Student: The target is a co-chaperone DjlA N-terminal domain-containing protein from Cytophagales.

Target sequence: MSQKEKSLAHFQNLYLLAMADDKLEIEEKIFLTEITRKLGLSLEDVSPVIDNYKNLDMVIPETNEQRLHQLKDLVRMMVIDAQIHDDEYTICLRFAEKYGFSQGTLEGLIDQVIKEEKMN

Starting minibinder: SERIRRRADELARELAGSQVLVNLVYNAHYIFMRPAFRSGDPDEIRRSAEALDRLLRYRRAHAAELAQ

Predicted structure:
Amino acid sequence: MSQKEKSLAHFQNLYLLAMADDKLEIEEKIFLTEITRKLGLSLEDVSPVIDNYKNLDMVIPETNEQRLHQLKDLVRMMVIDAQIHDDEYTICLRFAEKYGFSQGTLEGLIDQVIKEEKMN
Amino acid sequence: SERIRRRADELARELAGSQVLVNLVYNAHYIFMRPAFRSGDPDEIRRSAEALDRLLRYRRAHAAELAQ
């Protein structure tokens, strides 16, 4: 996959998680906006995902390093408003399992991200 | 929404030398407002527009930092 395709896939996975309950919180909008800047994505790139997310599936990253990196961003977004919604947790766990990680690994990442947020 | 769109256009003209920053402005507008309008909820539309306005004002004030 090209770097653009990898970047768009990462945005797509985050968007699917954020829209798990068909609602998007202000904090998630800010997070997603910053992700598009970091990934170098344009409106032409992201608008198809935003417009058609209900017909899109997760894209599994090719390497374990990419999978772990992306799973940590998924967790950051899931906990961004200091709440873990059941729908988002269920979907995030599905991402972790599809990436080949255990629920225990996901719980460890959640603890790590929460500790990072408390240090700030 | 006309106020938000006008501010986005103003910021985009100011930042026209950086495609990354122009992309940020248009992406933010779409991410904030597309789902809000889709919801049809006036309170969600208002809250999203106010939050978008705050973000765009912050980015205008810190435009040099966005190029990083």

The structures and binding changes discussed here all come from computation, not measurement.

What does the mutation L24I do?

Tutor: Predicted affinity is far lower. The binder's Leu24, in helix 2, rests against the target's Thr33 and Arg37, and with isoleucine the complex cannot be modelled reliably. The two side chains are the same size, but isoleucine branches closer to the backbone, so shape probably matters here. Leucine stays.

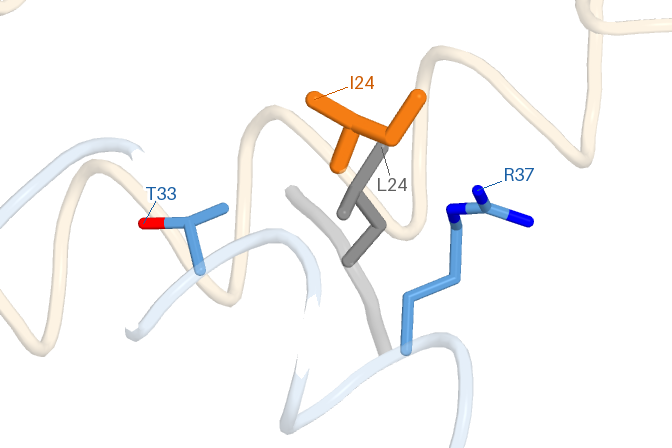
L24I beside the target's Thr33 and Arg37, with the old side chain gray, the new one orange and target residues blue. Dashes in these pictures mark polar contacts in a single prediction; the text counts only contacts that most of the models share.

Student: What about Y30V together with I31R?

Tutor: That candidate ranks far below the starting design, with no dependable binding position. Originally, the binder's Tyr30 lies along the target's Leu43, Ser47, Ile50 and Asp51 and hydrogen-bonds to Asp51. Its neighbor Ile31 nestles among the target's Phe11, Lys29, Leu32 and Thr33. Valine gives up reach and the hydrogen bond, while arginine brings charge to a largely nonpolar patch. Either could be responsible.

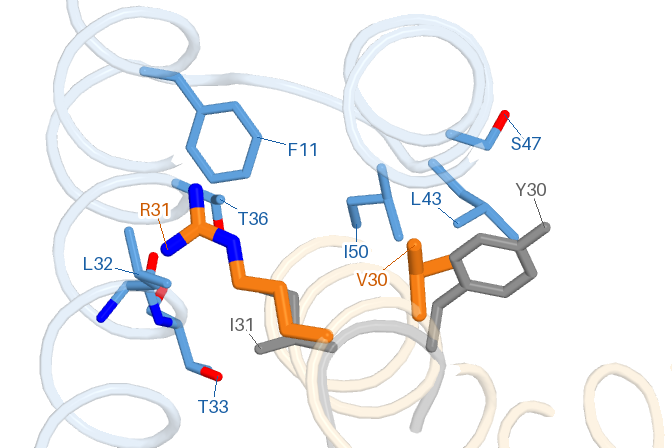
Y30V and I31R laid onto the earlier pose, near target residues including Phe11, Leu32, Leu43 and Ile50.

Student: And I31K with L66W?

Tutor: The pair is predicted to weaken binding severely, and the binder's placement becomes uncertain. Lysine puts a positive charge where Ile31 meets the target's Phe11, Leu32 and Lys29. In helix 4, tryptophan adds bulk where the binder's Leu66 leans on the target's Arg37. Burying a charge is a plausible cost, but the two effects cannot be separated.

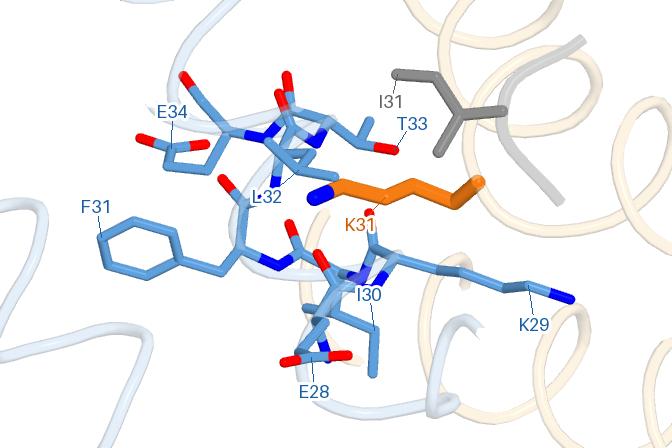
I31K laid onto the earlier pose, with the target's stretch from Glu28 to Glu34.

Student: How does Q19R with A63P fare?

Tutor: It ranks higher and becomes the working design, carrying both mutations forward. Neither binder position, 19 in helix 2 or 63 in helix 4, touches the target consistently before or after, so contacts do not explain the gain. Arginine adds positive charge and proline restricts the backbone, but we cannot tell which matters.

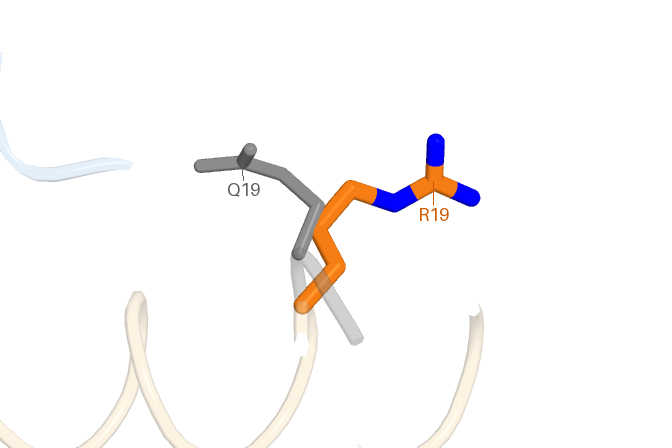
Q19R, with no target residue close enough to draw.

Student: What happens with R54P?

Tutor: Predicted affinity falls far below that of the working design. The binder's Arg54 has no lasting contact with the target, yet the proline version has no reliable docked arrangement. Position 54 lies within helix 3, and proline lacks the backbone NH needed for helical hydrogen bonding. It probably distorts a helix that presents other residues to the target.

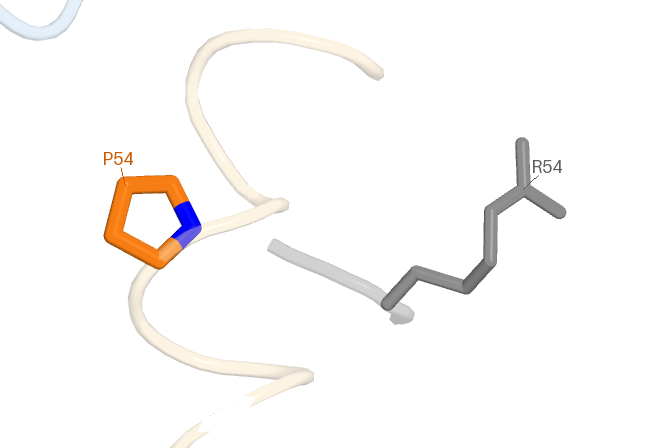
R54P laid onto the earlier pose, with no target residue near enough to show.

Student: What does A28T do?

Tutor: It is predicted to weaken binding greatly. The binder's Ala28, in helix 2, only grazes the target's Thr33, and with threonine the binding geometry is unresolved. There may be little room here for a larger, branched side chain, and threonine also suits helices less well than alanine. A light contact does not mean a position is free to change.

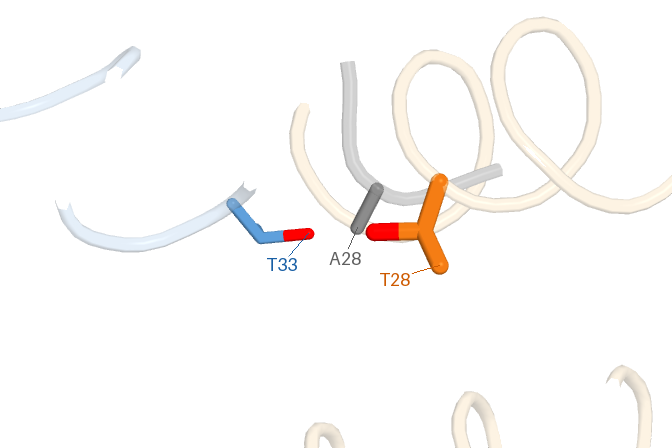
A28T next to the target's Thr33.

Student: And V20R?

Tutor: The ranking is about the same, so the working design keeps valine. The binder's Val20, in helix 2, sits against the target's Arg37, and the mutation replaces that contact with two positive charges close together. Repulsion might be expected, but long, flexible side chains can turn their charges toward water, which may limit the cost.

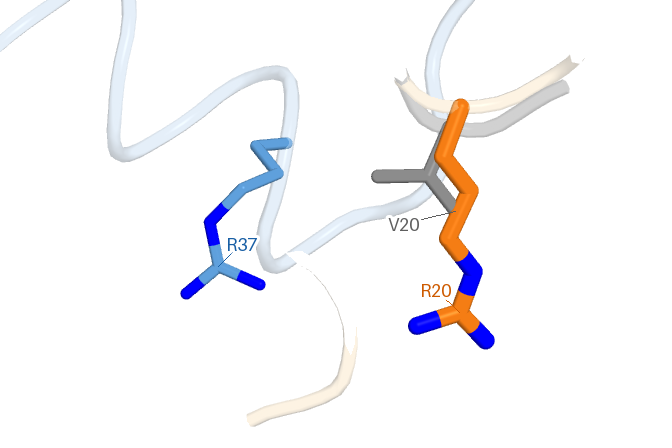
V20R near the target's Arg37.

Student: What about combining Y30G and I31E?

Tutor: Predicted affinity is much lower, and no trustworthy complex emerges. Glycine removes the ring that covers the target's Leu43 and Ile50, loses the bond to Asp51 and tends to loosen helices. Glutamate places a negative charge by the target's Phe11 and Leu32. Candidates with either charge at binder position 31 now fare badly, though always alongside a second mutation.

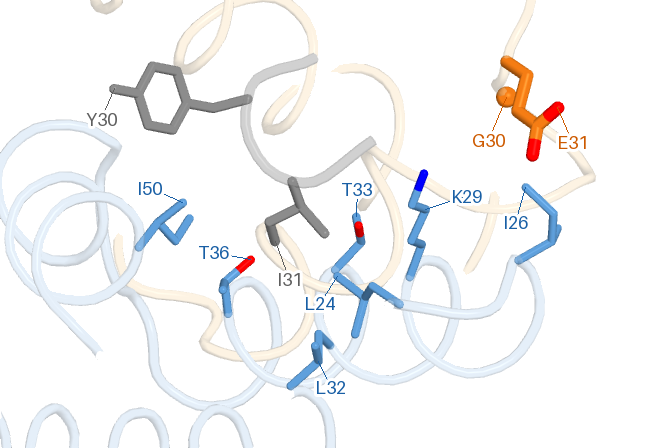
Y30G and I31E laid onto the earlier pose, near target residues including Lys29, Leu32, Thr33 and Ile50.

Student: How does R38G compare?

Tutor: It ranks about level with the working design and is not adopted. In that design, the binder's Arg38, in helix 2, only brushes the target's Tyr15, Met19, Ile50 and Tyr53. Glycine keeps no consistent contact, which suggests that those light touches contribute little.

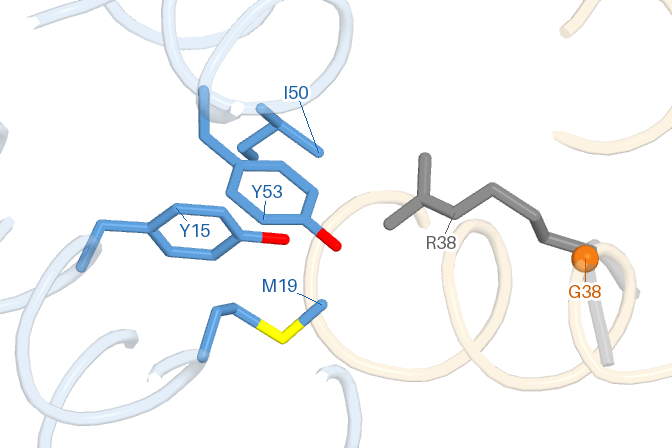
R38G with the target's Tyr15, Met19, Ile50 and Tyr53.

Student: And A67R?

Tutor: Predicted affinity is essentially unchanged, and alanine stays. Binder position 67, in helix 4 near the chain's end, makes only glancing contact with the target's Arg37, whichever residue is present. The added charge probably has room to remain in water.

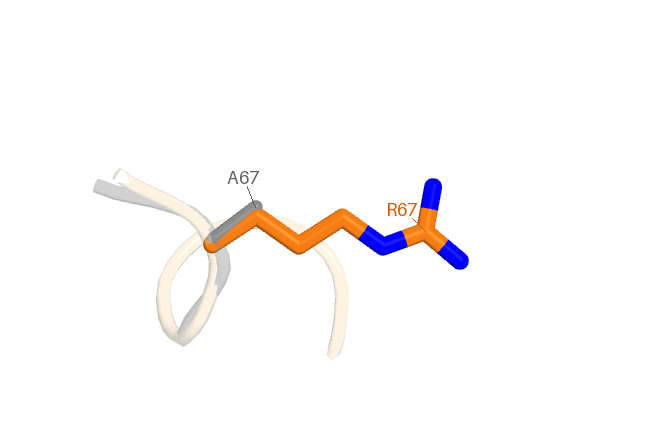
A67R, with no target residue close enough to draw.

Student: What comes of N27M?

Tutor: This candidate ranks lower. The binder's Asn27, in helix 2, fits against the target's Thr36 and hydrogen-bonds both to it and to the backbone of Leu41 and Leu43. Methionine touches the target's Thr36, Ser42, Leu43 and Val46 but makes none of those bonds.

Elsewhere, the binder's Arg38 gains a hydrogen bond to the target's Tyr15, while the binder's Leu24 and Tyr26 lose contact with the target's Thr33 and Leu43, respectively. The likely lesson is that nonpolar contact cannot replace an amide that satisfies the target's backbone groups, so asparagine stays.

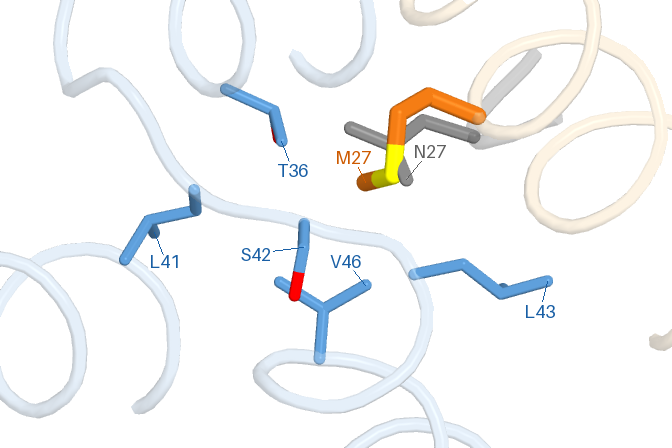
N27M among the target's Thr36, Leu41, Ser42, Leu43 and Val46.

Student: What about R59I?

Tutor: It is predicted to strengthen binding, and it joins Q19R and A63P in the working design. The binder's Arg59, in helix 3, forms a salt bridge with the target's Glu34, whereas isoleucine has no persistent target contact.

The binder's Arg38 now hydrogen-bonds to the target's Tyr15 and lies against Tyr53. Meanwhile, the binder's Val20, Leu24 and Tyr26 lose their respective contacts with the target's Arg37, Thr33 and Leu43. The binder may settle a little differently, but these exchanges do not clearly explain the gain. The salt bridge appears dispensable.

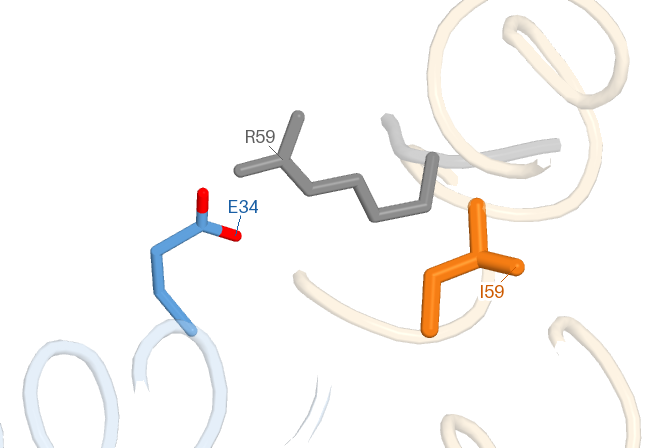
R59I near the target's Glu34.

Student: With that as the working design, what does R38W do?

Tutor: The ranking hardly moves, and arginine is retained. The binder's Arg38 hydrogen-bonds to the target's Tyr15 and the backbone of Ile50, besides touching Tyr53. Tryptophan trades all of this for contact with the target's Asp51. Since glycine is also tolerated in the earlier design, this position seems to matter less than its contacts suggest.

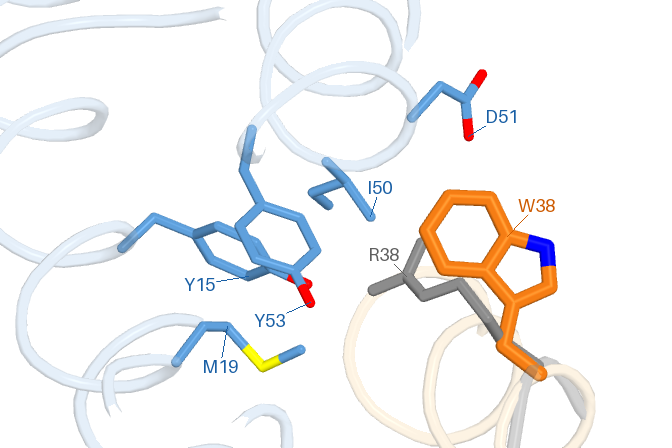
R38W with the target's Tyr15, Met19, Ile50, Asp51 and Tyr53.

Student: And I31Y together with S48M?

Tutor: Predicted affinity is far lower, with no convincing placement on the target. Tyrosine may be too large for the space the binder's Ile31 fills by the target's Phe11 and Leu32. In helix 3, methionine removes the hydroxyl through which the binder's Ser48 hydrogen-bonds to the target's Lys29. Either change, or both, could cause the drop.

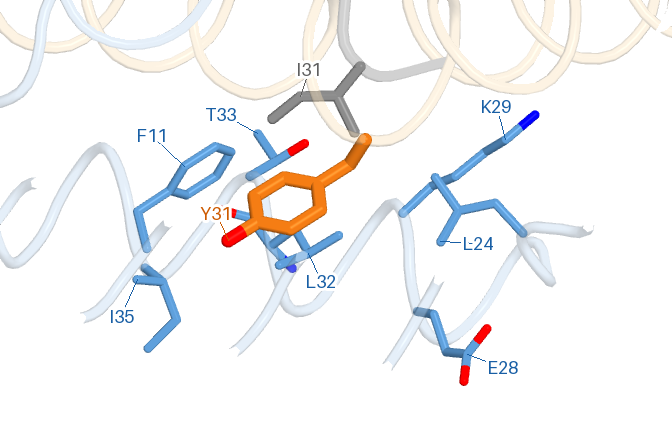
I31Y laid onto the earlier pose, near target residues including Phe11, Lys29, Leu32 and Thr33.

Student: How does F32N fare?

Tutor: It ranks much lower, and the bound arrangement becomes uncertain. The binder's Phe32, in helix 2, presses against the target's Lys29 and Ile30, and its backbone hydrogen-bonds to Lys29. Asparagine could in principle keep a backbone bond, so the likelier loss is the broad nonpolar ring, which suits isoleucine and the hydrocarbon stem of lysine.

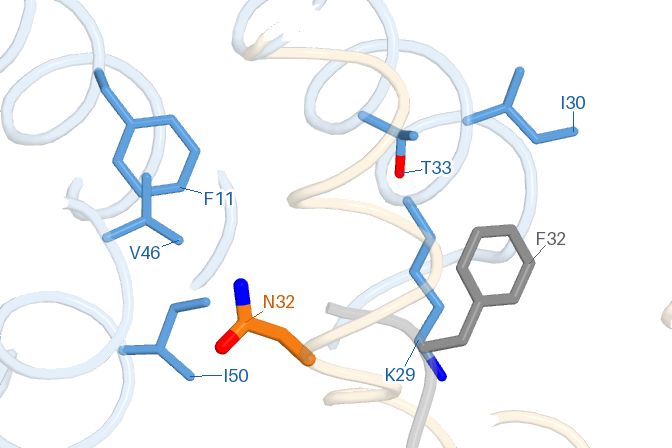
F32N laid onto the earlier pose, near target residues including Lys29, Ile30 and Thr33.

Student: What happens with E65A?

Tutor: Predicted affinity stays about the same, so glutamate remains. The binder's Glu65, in helix 4, just skims the target's Arg37, as does alanine. Despite their opposite charges, the glutamate and arginine form no steady salt bridge, so there is probably little to lose.

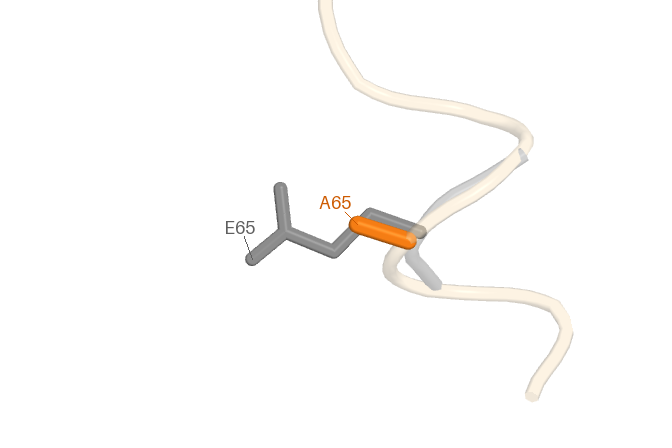
E65A, with no target residue near enough to show.

Student: And Y30H?

Tutor: It ranks alongside the working design, which keeps tyrosine. Histidine still lies against the target's Leu43, Ser47 and Ile50 and hydrogen-bonds to Asp51, though it no longer rests against that aspartate. The binder's Tyr26 also regains contact with the target's Leu43. A smaller ring with a hydrogen-bond donor seems able to do much the same job.

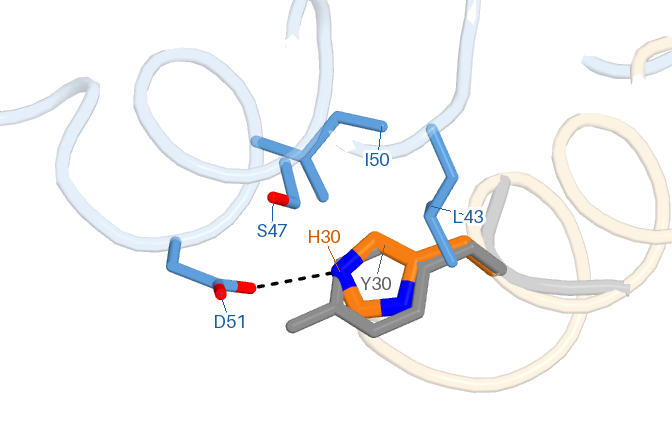
Y30H with the target's Leu43, Ser47, Ile50 and Asp51.

Student: Which design comes out best overall?

Tutor: The one carrying Q19R, A63P and R59I. It ranks far above the start and its interface is modelled with confidence, although none of the three new side chains contacts the target steadily.

Final sequence: SERIRRRADELARELAGSRVLVNLVYNAHYIFMRPAFRSGDPDEIRRSAEALDRLLRYIRAHPAELAQ

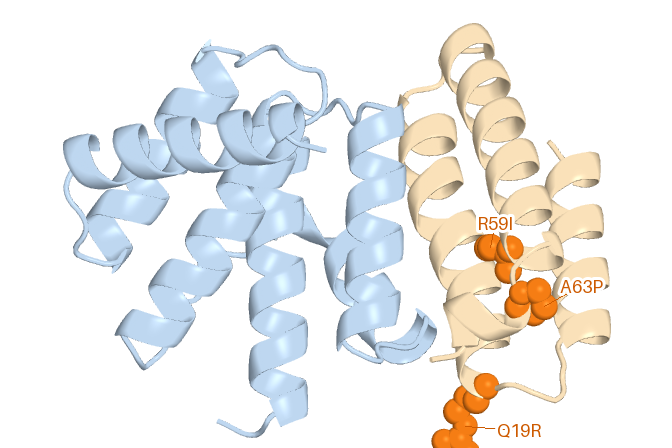
The whole final complex, with the target pale blue, the binder pale orange and side chains that differ from the start as orange spheres.

Student: So what does this target want from a binder?

Tutor: The predictions favor preserving the binding face of helix 2. Single mutations support leucine at 24 against the target's Arg37, a small alanine at 28 near Thr33, and a nonpolar ring at 32 against Lys29 and Ile30. They favor asparagine at 27 for hydrogen bonds to the target's Thr36 and nearby backbone. At 30, tyrosine or histidine can cover the target's Leu43 and Ile50 while bonding to Asp51. Isoleucine looks the safest choice at 31, by the target's Phe11 and Leu32, though that evidence comes only from paired mutations.

The final model also has salt bridges from the binder's Arg34 to the target's Asp51 and from the binder's Glu44 to the target's Lys29, plus the bond from the binder's Ser48 to that lysine. None is tested alone. Binder positions 20, 38, 65 and 67 tolerate the substitutions tried, and isoleucine is favored over arginine at 59.

The predictions argue against side chains that branch near the backbone at 24 or 28, a nonpolar replacement at 27, a small polar residue at 32, proline within helix 3 and, less certainly, charge or extra bulk at 31.